# Editing a minibinder against an Oceanobacillus sigma-70 region 2 protein

The target is an RNA polymerase sigma-70 region 2 domain-containing protein from Oceanobacillus.

Target sequence: MREIRLCIIKQVKKGNRHAFKKLVQHYHQAVYRLCYILMGNKQMADDLAYDTFLHVYSHIHDYPLTNQKFSLWLYQLTIDLAQVQMDEEDFNEVSKCFLLEKCPEADIQGFLMHVSMKERLALILKSSNHLSIQEISEVLNTSKTETLTYLRQGREMLRDQLNQCSV

Starting binder: MSRRTERRLRRLERSVKDEDGFIDALAVLAGIFFALVGKGMSEEEARRIIRRALRRLRRELERARR

The predicted pose of the binder on its target:
Amino acid sequence: MREIRLCIIKQVKKGNRHAFKKLVQHYHQAVYRLCYILMGNKQMADDLAYDTFLHVYSHIHDYPLTNQKFSLWLYQLTIDLAQVQMDEEDFNEVSKCFLLEKCPEADIQGFLMHVSMKERLALILKSSNHLSIQEISEVLNTSKTETLTYLRQGREMLRDQLNQCSV
Amino acid sequence: MSRRTERRLRRLERSVKDEDGFIDALAVLAGIFFALVGKGMSEEEARRIIRRALRRLRRELERARR
């Protein structure tokens, strides 16, 4: 994903609300994907996304301009906020929040029900947010080896689901 | 549904050449679902679009296996 221009980030640090709207428009889709994965449904995903960008507006001064990509800081923040809003058991499970039908053939969420939270995050960060293994490891606060394991296990679980469902 | 999303879905269908391609396509398709809902589409409508796309991906996989 292309990073927003540094001048926009600097303007948001100064409290410029127009610059903040541009930042939200630029990153909303990428953040929302994570929020939906973390929360499991639209209503809760909407709430988490809203809280995430409010937190950005209040705490963007904590983002160092030269240390890492803003997107990685933003994704870390999104995940951390979800963890604060959820107890540990809910965070480690995709609960009933996906509201999925049982048949994986009929529904993409059916395939995701059997993939753990870290596995889902790794898969989406790679496929949709186009992060490298190193960048995924940074966002998830995991080793490179752990990240590769999450990606491998996630893909194997999806393959098992494909083979379990007859055509 | 936007023309951009339609082009993404068509490109995704053509990318399915084996089981690995299908698995890769599933992850991308999930990302498209989340993007549609994030733009304000109801979950019901987004789910309908994605279900249709998933059926097409399965047909492409079956075609590739033969």

All structures and binding effects here are model predictions, so experiments might show something different.

## Round 1

The edit is glycine 31 to isoleucine, in the binder's second helix, where Gly31 only grazes the target's Arg33, Ile124 and Ser128. The result is probably a far worse binder than the parent sequence (the best design so far), which stays.

Ile31 packs against all three and Ile37, but binder Leu29, Phe33 and Phe34 each lose a contact. The added bulk likely disturbs the seating of the helix.

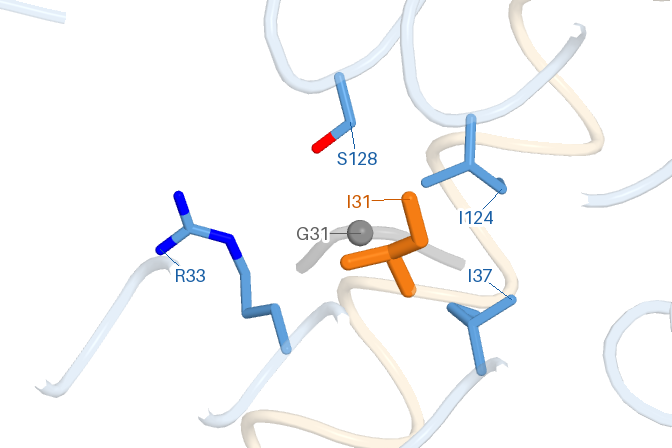
Glycine 31 to isoleucine, with the old residue gray, the new one orange, and target Arg33, Ile37, Ile124 and Ser128 blue. Only one of the repeated predictions is pictured each time, with dashes for its possible hydrogen bonds; the text counts only contacts that most of the models share.

## Round 2

Phenylalanine 22 to isoleucine replaces a ring resting on the target's Phe111 and Leu162. In this variant, predicted recognition of the target is poorer, and the edit is dropped.

Ile22 keeps only Leu162. A smaller, branched side chain may cover this hydrophobic patch less well.

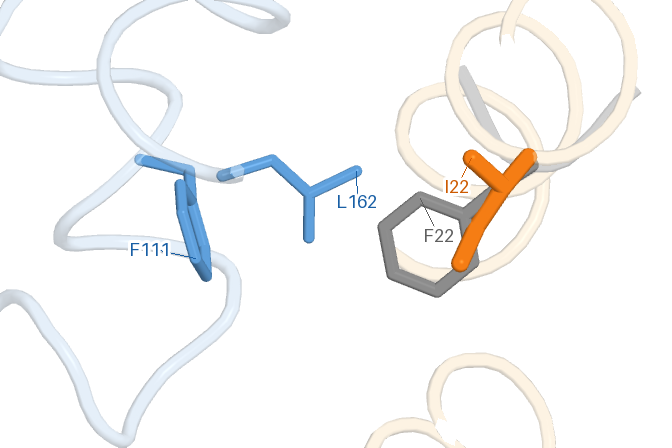
Phenylalanine 22 to isoleucine, beside target Phe111 and Leu162.

## Round 3

Aspartate 20 to glutamate lengthens an acid that forms salt bridges with the target's Arg155 and Arg159. Placed in the parent sequence, it seems unfavorable to predicted binding and is not kept.

Glu20 retains both bridges and adds a backbone hydrogen bond to Arg155, so the contacts leave the decline unexplained.

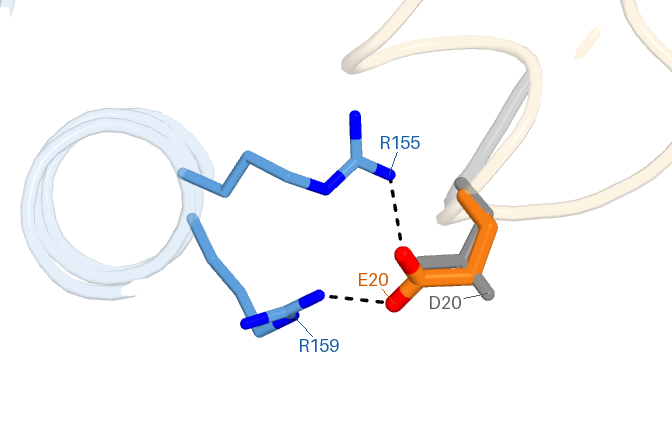
Aspartate 20 to glutamate, beside target Arg155 and Arg159.

## Round 4

This round combines glycine 31 to alanine, glycine 38 to leucine and glutamate 62 to lysine. On the target, Gly31 brushes Arg33, Ile124 and Ser128, Gly38 brushes His28, Gln29 and Tyr32, and Glu62 brushes Val167. Together the edits compromise computed affinity and are discarded.

Leu38 packs on its three neighbors, while Ala31 and Lys62 make only glancing contact. Binder Phe34, Val37 and Lys39 lose packing, perhaps through crowding, though no single edit can be blamed.

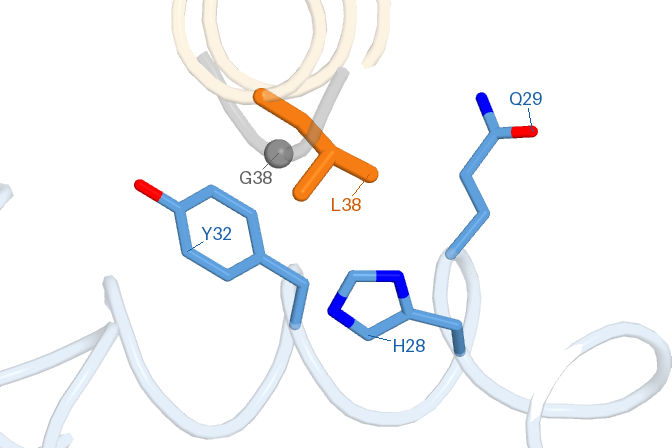
Glycine 38 to leucine, beside target His28, Gln29 and Tyr32.

## Round 5

Arginine 51 to histidine, in the third helix, replaces a salt-bridge partner of the target's Asp107. In the model, it renders the binder less sticky, so the parent sequence stands.

The shorter, mostly neutral His51 scarcely reaches target Ala106 and Asp107. The bridge is gone, though that need not be the cause.

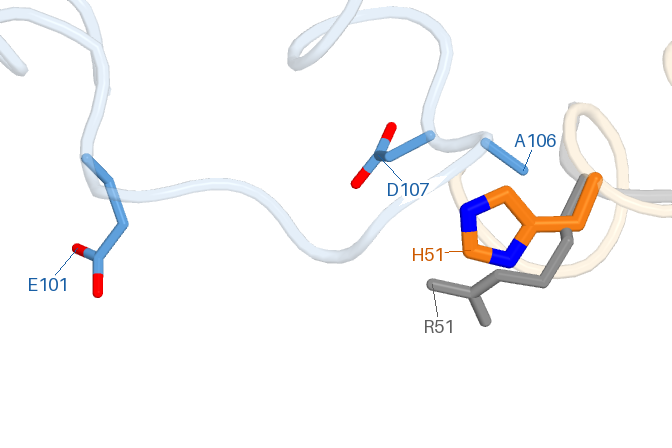
Arginine 51 to histidine, beside target Glu101, Ala106 and Asp107.

## Round 6

Aspartate 20 to tyrosine puts an aromatic ring where the acid pairs with target Arg155 and Arg159. This is probably a much worse binder, and it is set aside.

Tyr20 lies against Arg155 without either salt bridge, and binder Leu29, Phe34 and Arg51 also lose contacts. Given the glutamate result, the site appears to prefer a side chain that is both short and acidic.

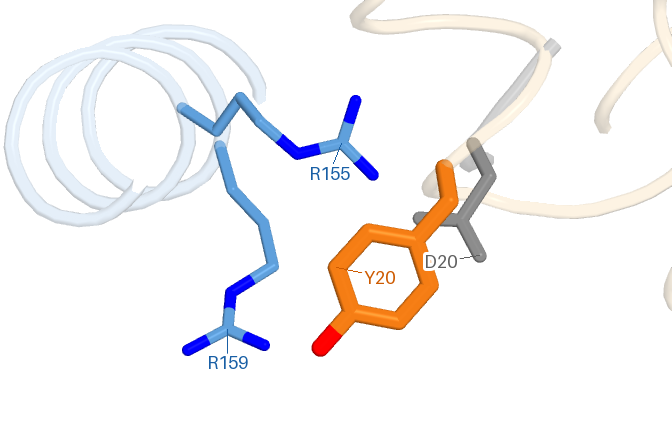
Aspartate 20 to tyrosine, beside target Arg155 and Arg159.

## Round 7

The edits are aspartate 20 to alanine, leucine 29 to glutamine and methionine 41 to glutamate. Asp20 bridges the target's arginine pair, Leu29 packs on its Ile108, and Met41, in a loop, skims its Lys42. Predicted recognition is far poorer, and none is retained.

The model cannot place this binder reliably. Removing an acid and making two hydrophobic positions polar could each contribute.

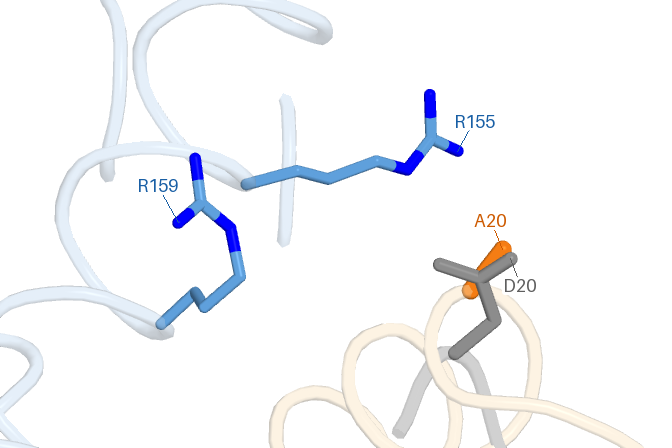
Aspartate 20 to alanine, with target Arg155 and Arg159.

## Round 8

Phenylalanine 33 to tyrosine adds a hydroxyl to a ring that packs on the target's Tyr36. The edit appears unfavorable to modelled binding and is dropped.

Tyr33 keeps Tyr36 and gains packing and a hydrogen bond with target Gln109, but binder Phe34 loses target Ile124. The new bond may not repay that lost hydrophobic contact.

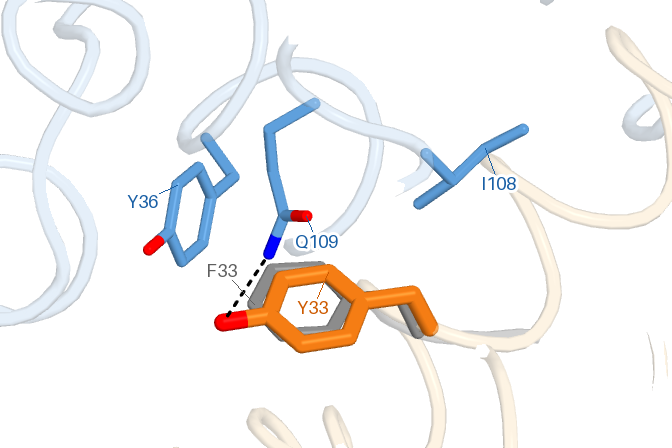
Phenylalanine 33 to tyrosine, beside target Tyr36, Ile108 and Gln109.

## Round 9

Arginine 58 to glycine removes a third-helix side chain lying on target Phe111. Predicted affinity is conserved, and the parent sequence is unchanged.

Gly58 merely brushes target Val167, while binder Phe33 and Leu54 pick up target Ile108 and Ala106, respectively. The arginine's packing seems dispensable, or is offset by these gains.

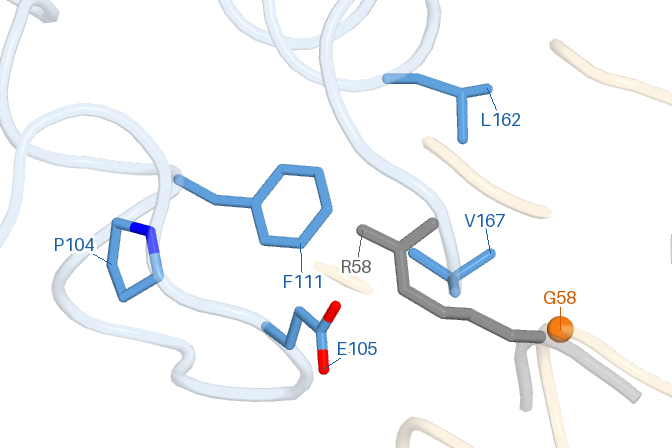
Arginine 58 to glycine, with target Pro104, Glu105, Phe111, Leu162 and Val167.

## Round 10

Alanine 35 to aspartate adds a charge at a second-helix position that hardly meets target Gln29. The edit renders the binder stickier in the model, and this variant becomes the parent sequence.

Asp35 packs on Gln29 and forms a salt bridge with target Arg33. Binder Ala30 and Phe33 also gain packing on target Leu112 and Ile108, respectively. The new charge pair likely outweighs the approach of binder Arg8 to the like-charged Arg33.

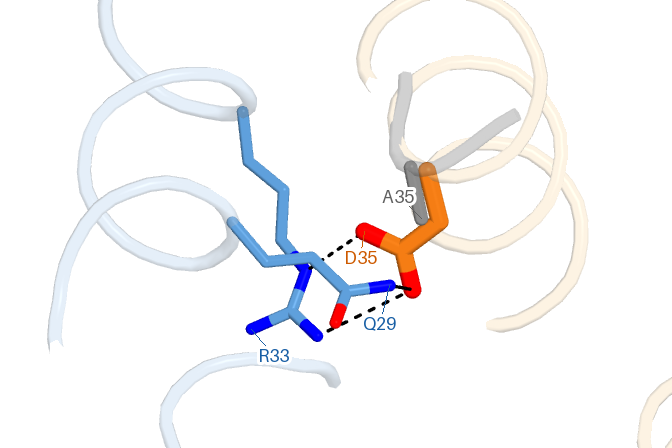
Alanine 35 to aspartate, beside target Gln29 and Arg33.

## Round 11

Glycine 31 to isoleucine is now tried with Asp35 present, the glycine still lying lightly against target Arg33, Ile124 and Ser128. It probably makes a far worse binder and is rejected.

Ile31 presses on those residues and Ser127, while binder Phe33 loses target Gln109 and Phe34 loses Ile124. Every replacement of Gly31 has cost that Ile124 contact, suggesting that the glycine leaves necessary room.

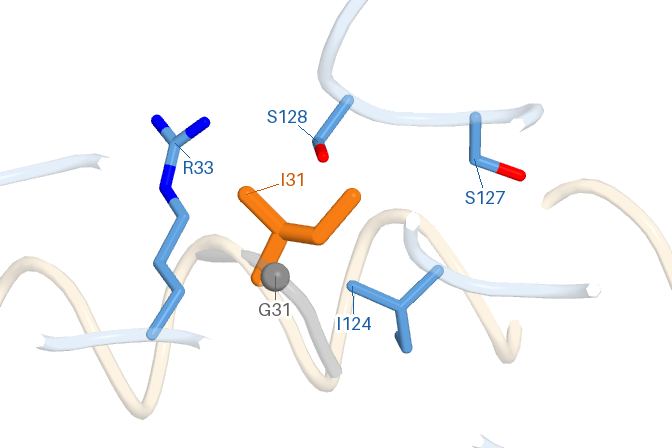
Glycine 31 to isoleucine, beside target Arg33, Ile124, Ser127 and Ser128.

## Round 12

The edits are phenylalanine 34 to valine, methionine 41 to aspartate and leucine 54 to alanine. Phe34 sits among target Arg33, Tyr36, Ile37, Leu112 and Ile124, while Met41 and Leu54 just reach target Lys42 and Phe111, respectively. Predicted recognition is poorer, so the parent sequence stays.

Val34 touches target Tyr32, Arg33 and Tyr36 but misses the three aliphatic residues, and Asp41 and Ala54 make little contact. An underfilled pocket is plausible, although the edits are not separated.

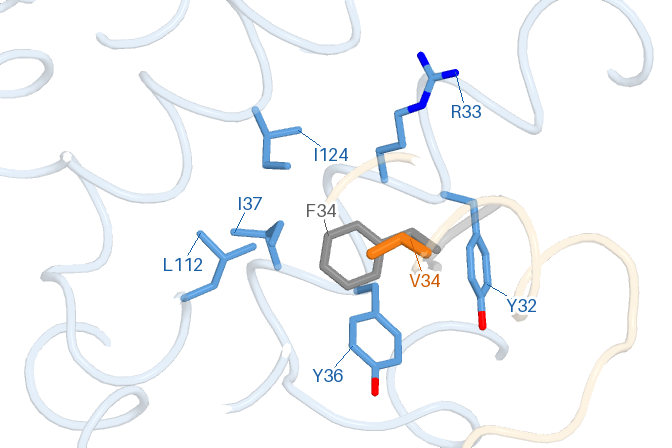
Phenylalanine 34 to valine, with target Tyr32, Arg33, Tyr36, Ile37, Leu112 and Ile124.

## Round 13

Glycine 21 to serine, isoleucine 23 to valine and phenylalanine 34 to alanine come together. Gly21 has no lasting target contact, Ile23 rests on target Arg155, Leu158 and Arg159, and Phe34 fills the pocket just described. The set seems unfavorable to predicted binding and is discarded.

Ser21 still touches nothing consistently, and Val23 keeps the isoleucine's partners. Ala34 retains only target Arg33 and Tyr36, making the emptied pocket the likeliest suspect.

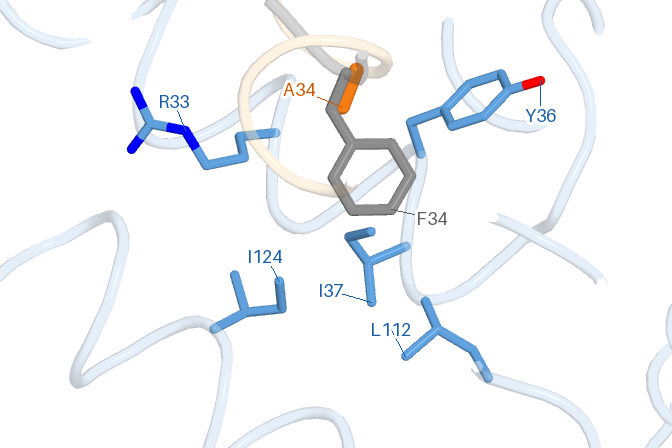
Phenylalanine 34 to alanine, with target Arg33, Tyr36, Ile37, Leu112 and Ile124.

## Round 14

This round joins isoleucine 23 to valine, valine 28 to alanine and phenylalanine 33 to tyrosine. On the target, Ile23 contacts Arg155, Leu158 and Arg159, Val28 grazes Ser127 and Ser128, and Phe33 contacts Tyr36, Ile108 and Gln109. Computed affinity is severely compromised, and the set is dropped.

Val23 and Ala28 keep the same neighbors, but Tyr33 loses Ile108, and binder Val37 and Glu43 lose packing on Tyr36. The tyrosine, unfavorable alone in round 8, may account for part of the decline.

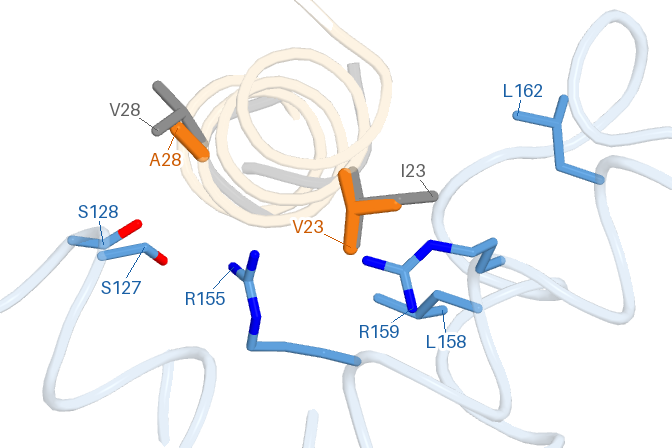
Isoleucine 23 to valine and valine 28 to alanine, with target Ser127, Ser128, Arg155, Leu158, Arg159 and Leu162.

## Round 15

The edits are isoleucine 23 to valine, leucine 26 to alanine and alanine 27 to valine. Ile23 lies on target Arg155, Leu158 and Arg159, Leu26 lies on Ile108, and Ala27 skims Ile124, Ser127 and Ser128. They render the modelled binder stickier, and all three enter the parent sequence.

Val23 gives up Leu158, Ala26 touches both Ile108 and Leu162, and Val27 packs on Leu123 and Ser127. Binder Glu19 gains a hydrogen bond to target Asn163, and Leu54 reaches Leu162. Redistributing bulk may seat the helix better, but the credit belongs to the combination.

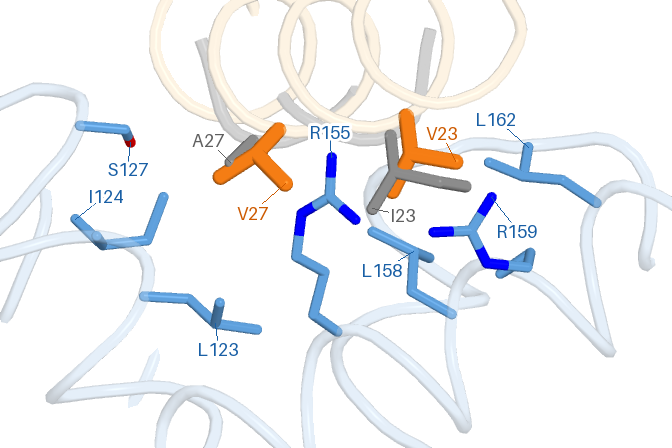
Isoleucine 23 to valine and alanine 27 to valine, with target Leu123, Ile124, Ser127, Arg155, Leu158, Arg159 and Leu162.

## Round 16

Phenylalanine 33 to histidine accompanies aspartate 35 to serine and glutamate 43 to aspartate. Phe33 packs on target Tyr36 and Gln109, and Asp35 engages Gln29 and Arg33. Glu43 packs against and hydrogen-bonds to both Tyr36 and Lys42, the latter through its backbone. The variant is probably a far worse binder and is not kept.

None of the new residues holds a stable target contact. Losing a hydrophobic ring, a charge and some reach together likely releases this end of the interface.

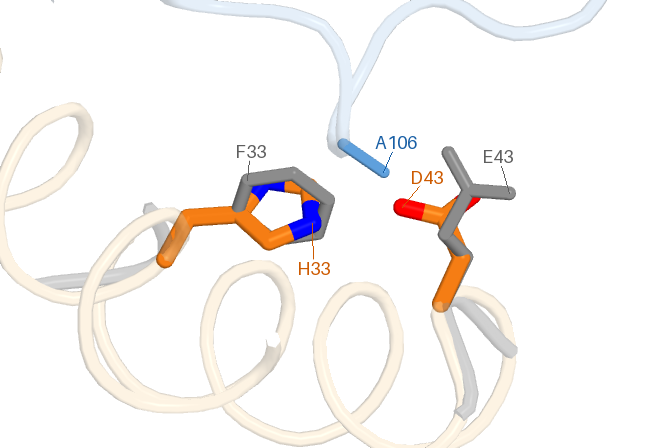
Glutamate 43 to aspartate and phenylalanine 33 to histidine, with target Ala106 and the old binder superimposed on the new pose.

## Round 17

Phenylalanine 34 to alanine, on its own, removes the ring contacting target Arg33, Tyr36, Ile37, Gln109, Leu112 and Ile124. Predicted recognition is far poorer, and Phe34 stays.

The binder adopts a different pose, with Ala34 faintly touching target Arg17 and Tyr57. This isolated edit supports the ring's role as an anchor.

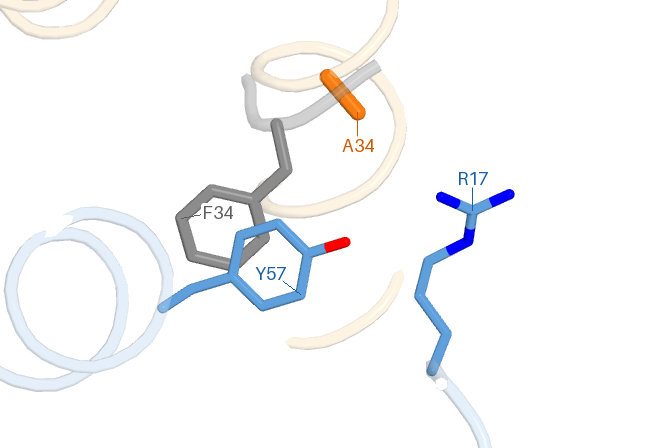
Phenylalanine 34 to alanine, with target Arg17 and Tyr57 and the old binder superimposed on the new pose.

## Round 18

Arginine 51 to glutamate reverses the charge paired with target Asp107. It seems inconsequential for predicted binding and is not carried forward.

Glu51 has no persistent target contact, and binder Ala26 loses its packing. The salt bridge appears optional in this parent sequence, which leaves the earlier decline with histidine unexplained.

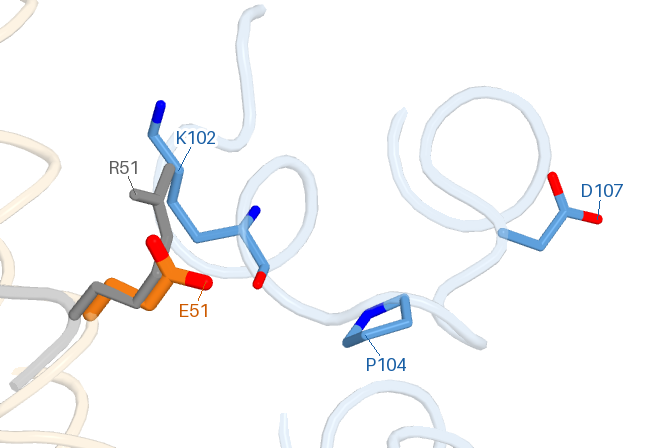
Arginine 51 to glutamate, with target Lys102, Pro104 and Asp107.

## Round 19

Leucine 29 to isoleucine alters a residue that now only brushes target Ile108. Expected affinity is severely compromised, and the edit is rejected.

No reliable pose emerges, and so faint a contact does not explain why. Branching near the backbone might disturb the binder's own helix packing.

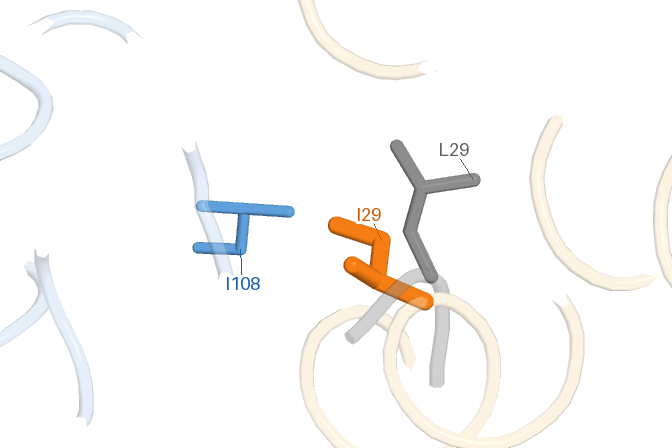
Leucine 29 to isoleucine, with target Ile108 and the variant superimposed on the earlier pose.

## The best design

The round 15 design is best overall, with a confidently modelled interface and far better predicted binding than the start. It carries isoleucine 23 to valine, leucine 26 to alanine, alanine 27 to valine and alanine 35 to aspartate.

Final binder: MSRRTERRLRRLERSVKDEDGFVDAAVVLAGIFFDLVGKGMSEEEARRIIRRALRRLRRELERARR

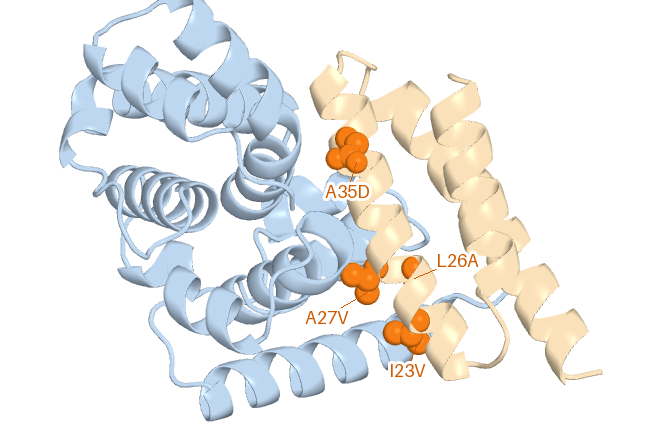
The final complex, with the target pale blue, the binder pale orange and the side chains that differ from the start as orange spheres.

## What the target wants

The predictions favor a hydrophobic second helix with acids toward both ends. Binder Phe34 anchors it among target Tyr36, Ile37, Leu112 and Ile124, with Phe33 alongside on Tyr36 and Phe22 on Leu162. Between them, Val23, Ala26 and Val27 are favored as a set, with glycine at 31 and leucine at 29.

Binder Asp20 suits target Arg155 and Arg159, flanked by Glu19 and Asp24, neither of which was edited. At the other end, Asp35 pairs with target Arg33. Glu43 reaches target Tyr36 and Lys42, though it was never tested alone. Binder positions 51 and 58 appear less demanding, each tolerating one drastic edit.

The predictions argue against shrinking Phe34, adding bulk at 31, placing isoleucine at 22 or 29, and lengthening Asp20 or making it aromatic. They also disfavor tyrosine at 33 and histidine at 51. Extra contacts at an edited position are no guarantee of better predicted binding, especially when its neighbors lose theirs.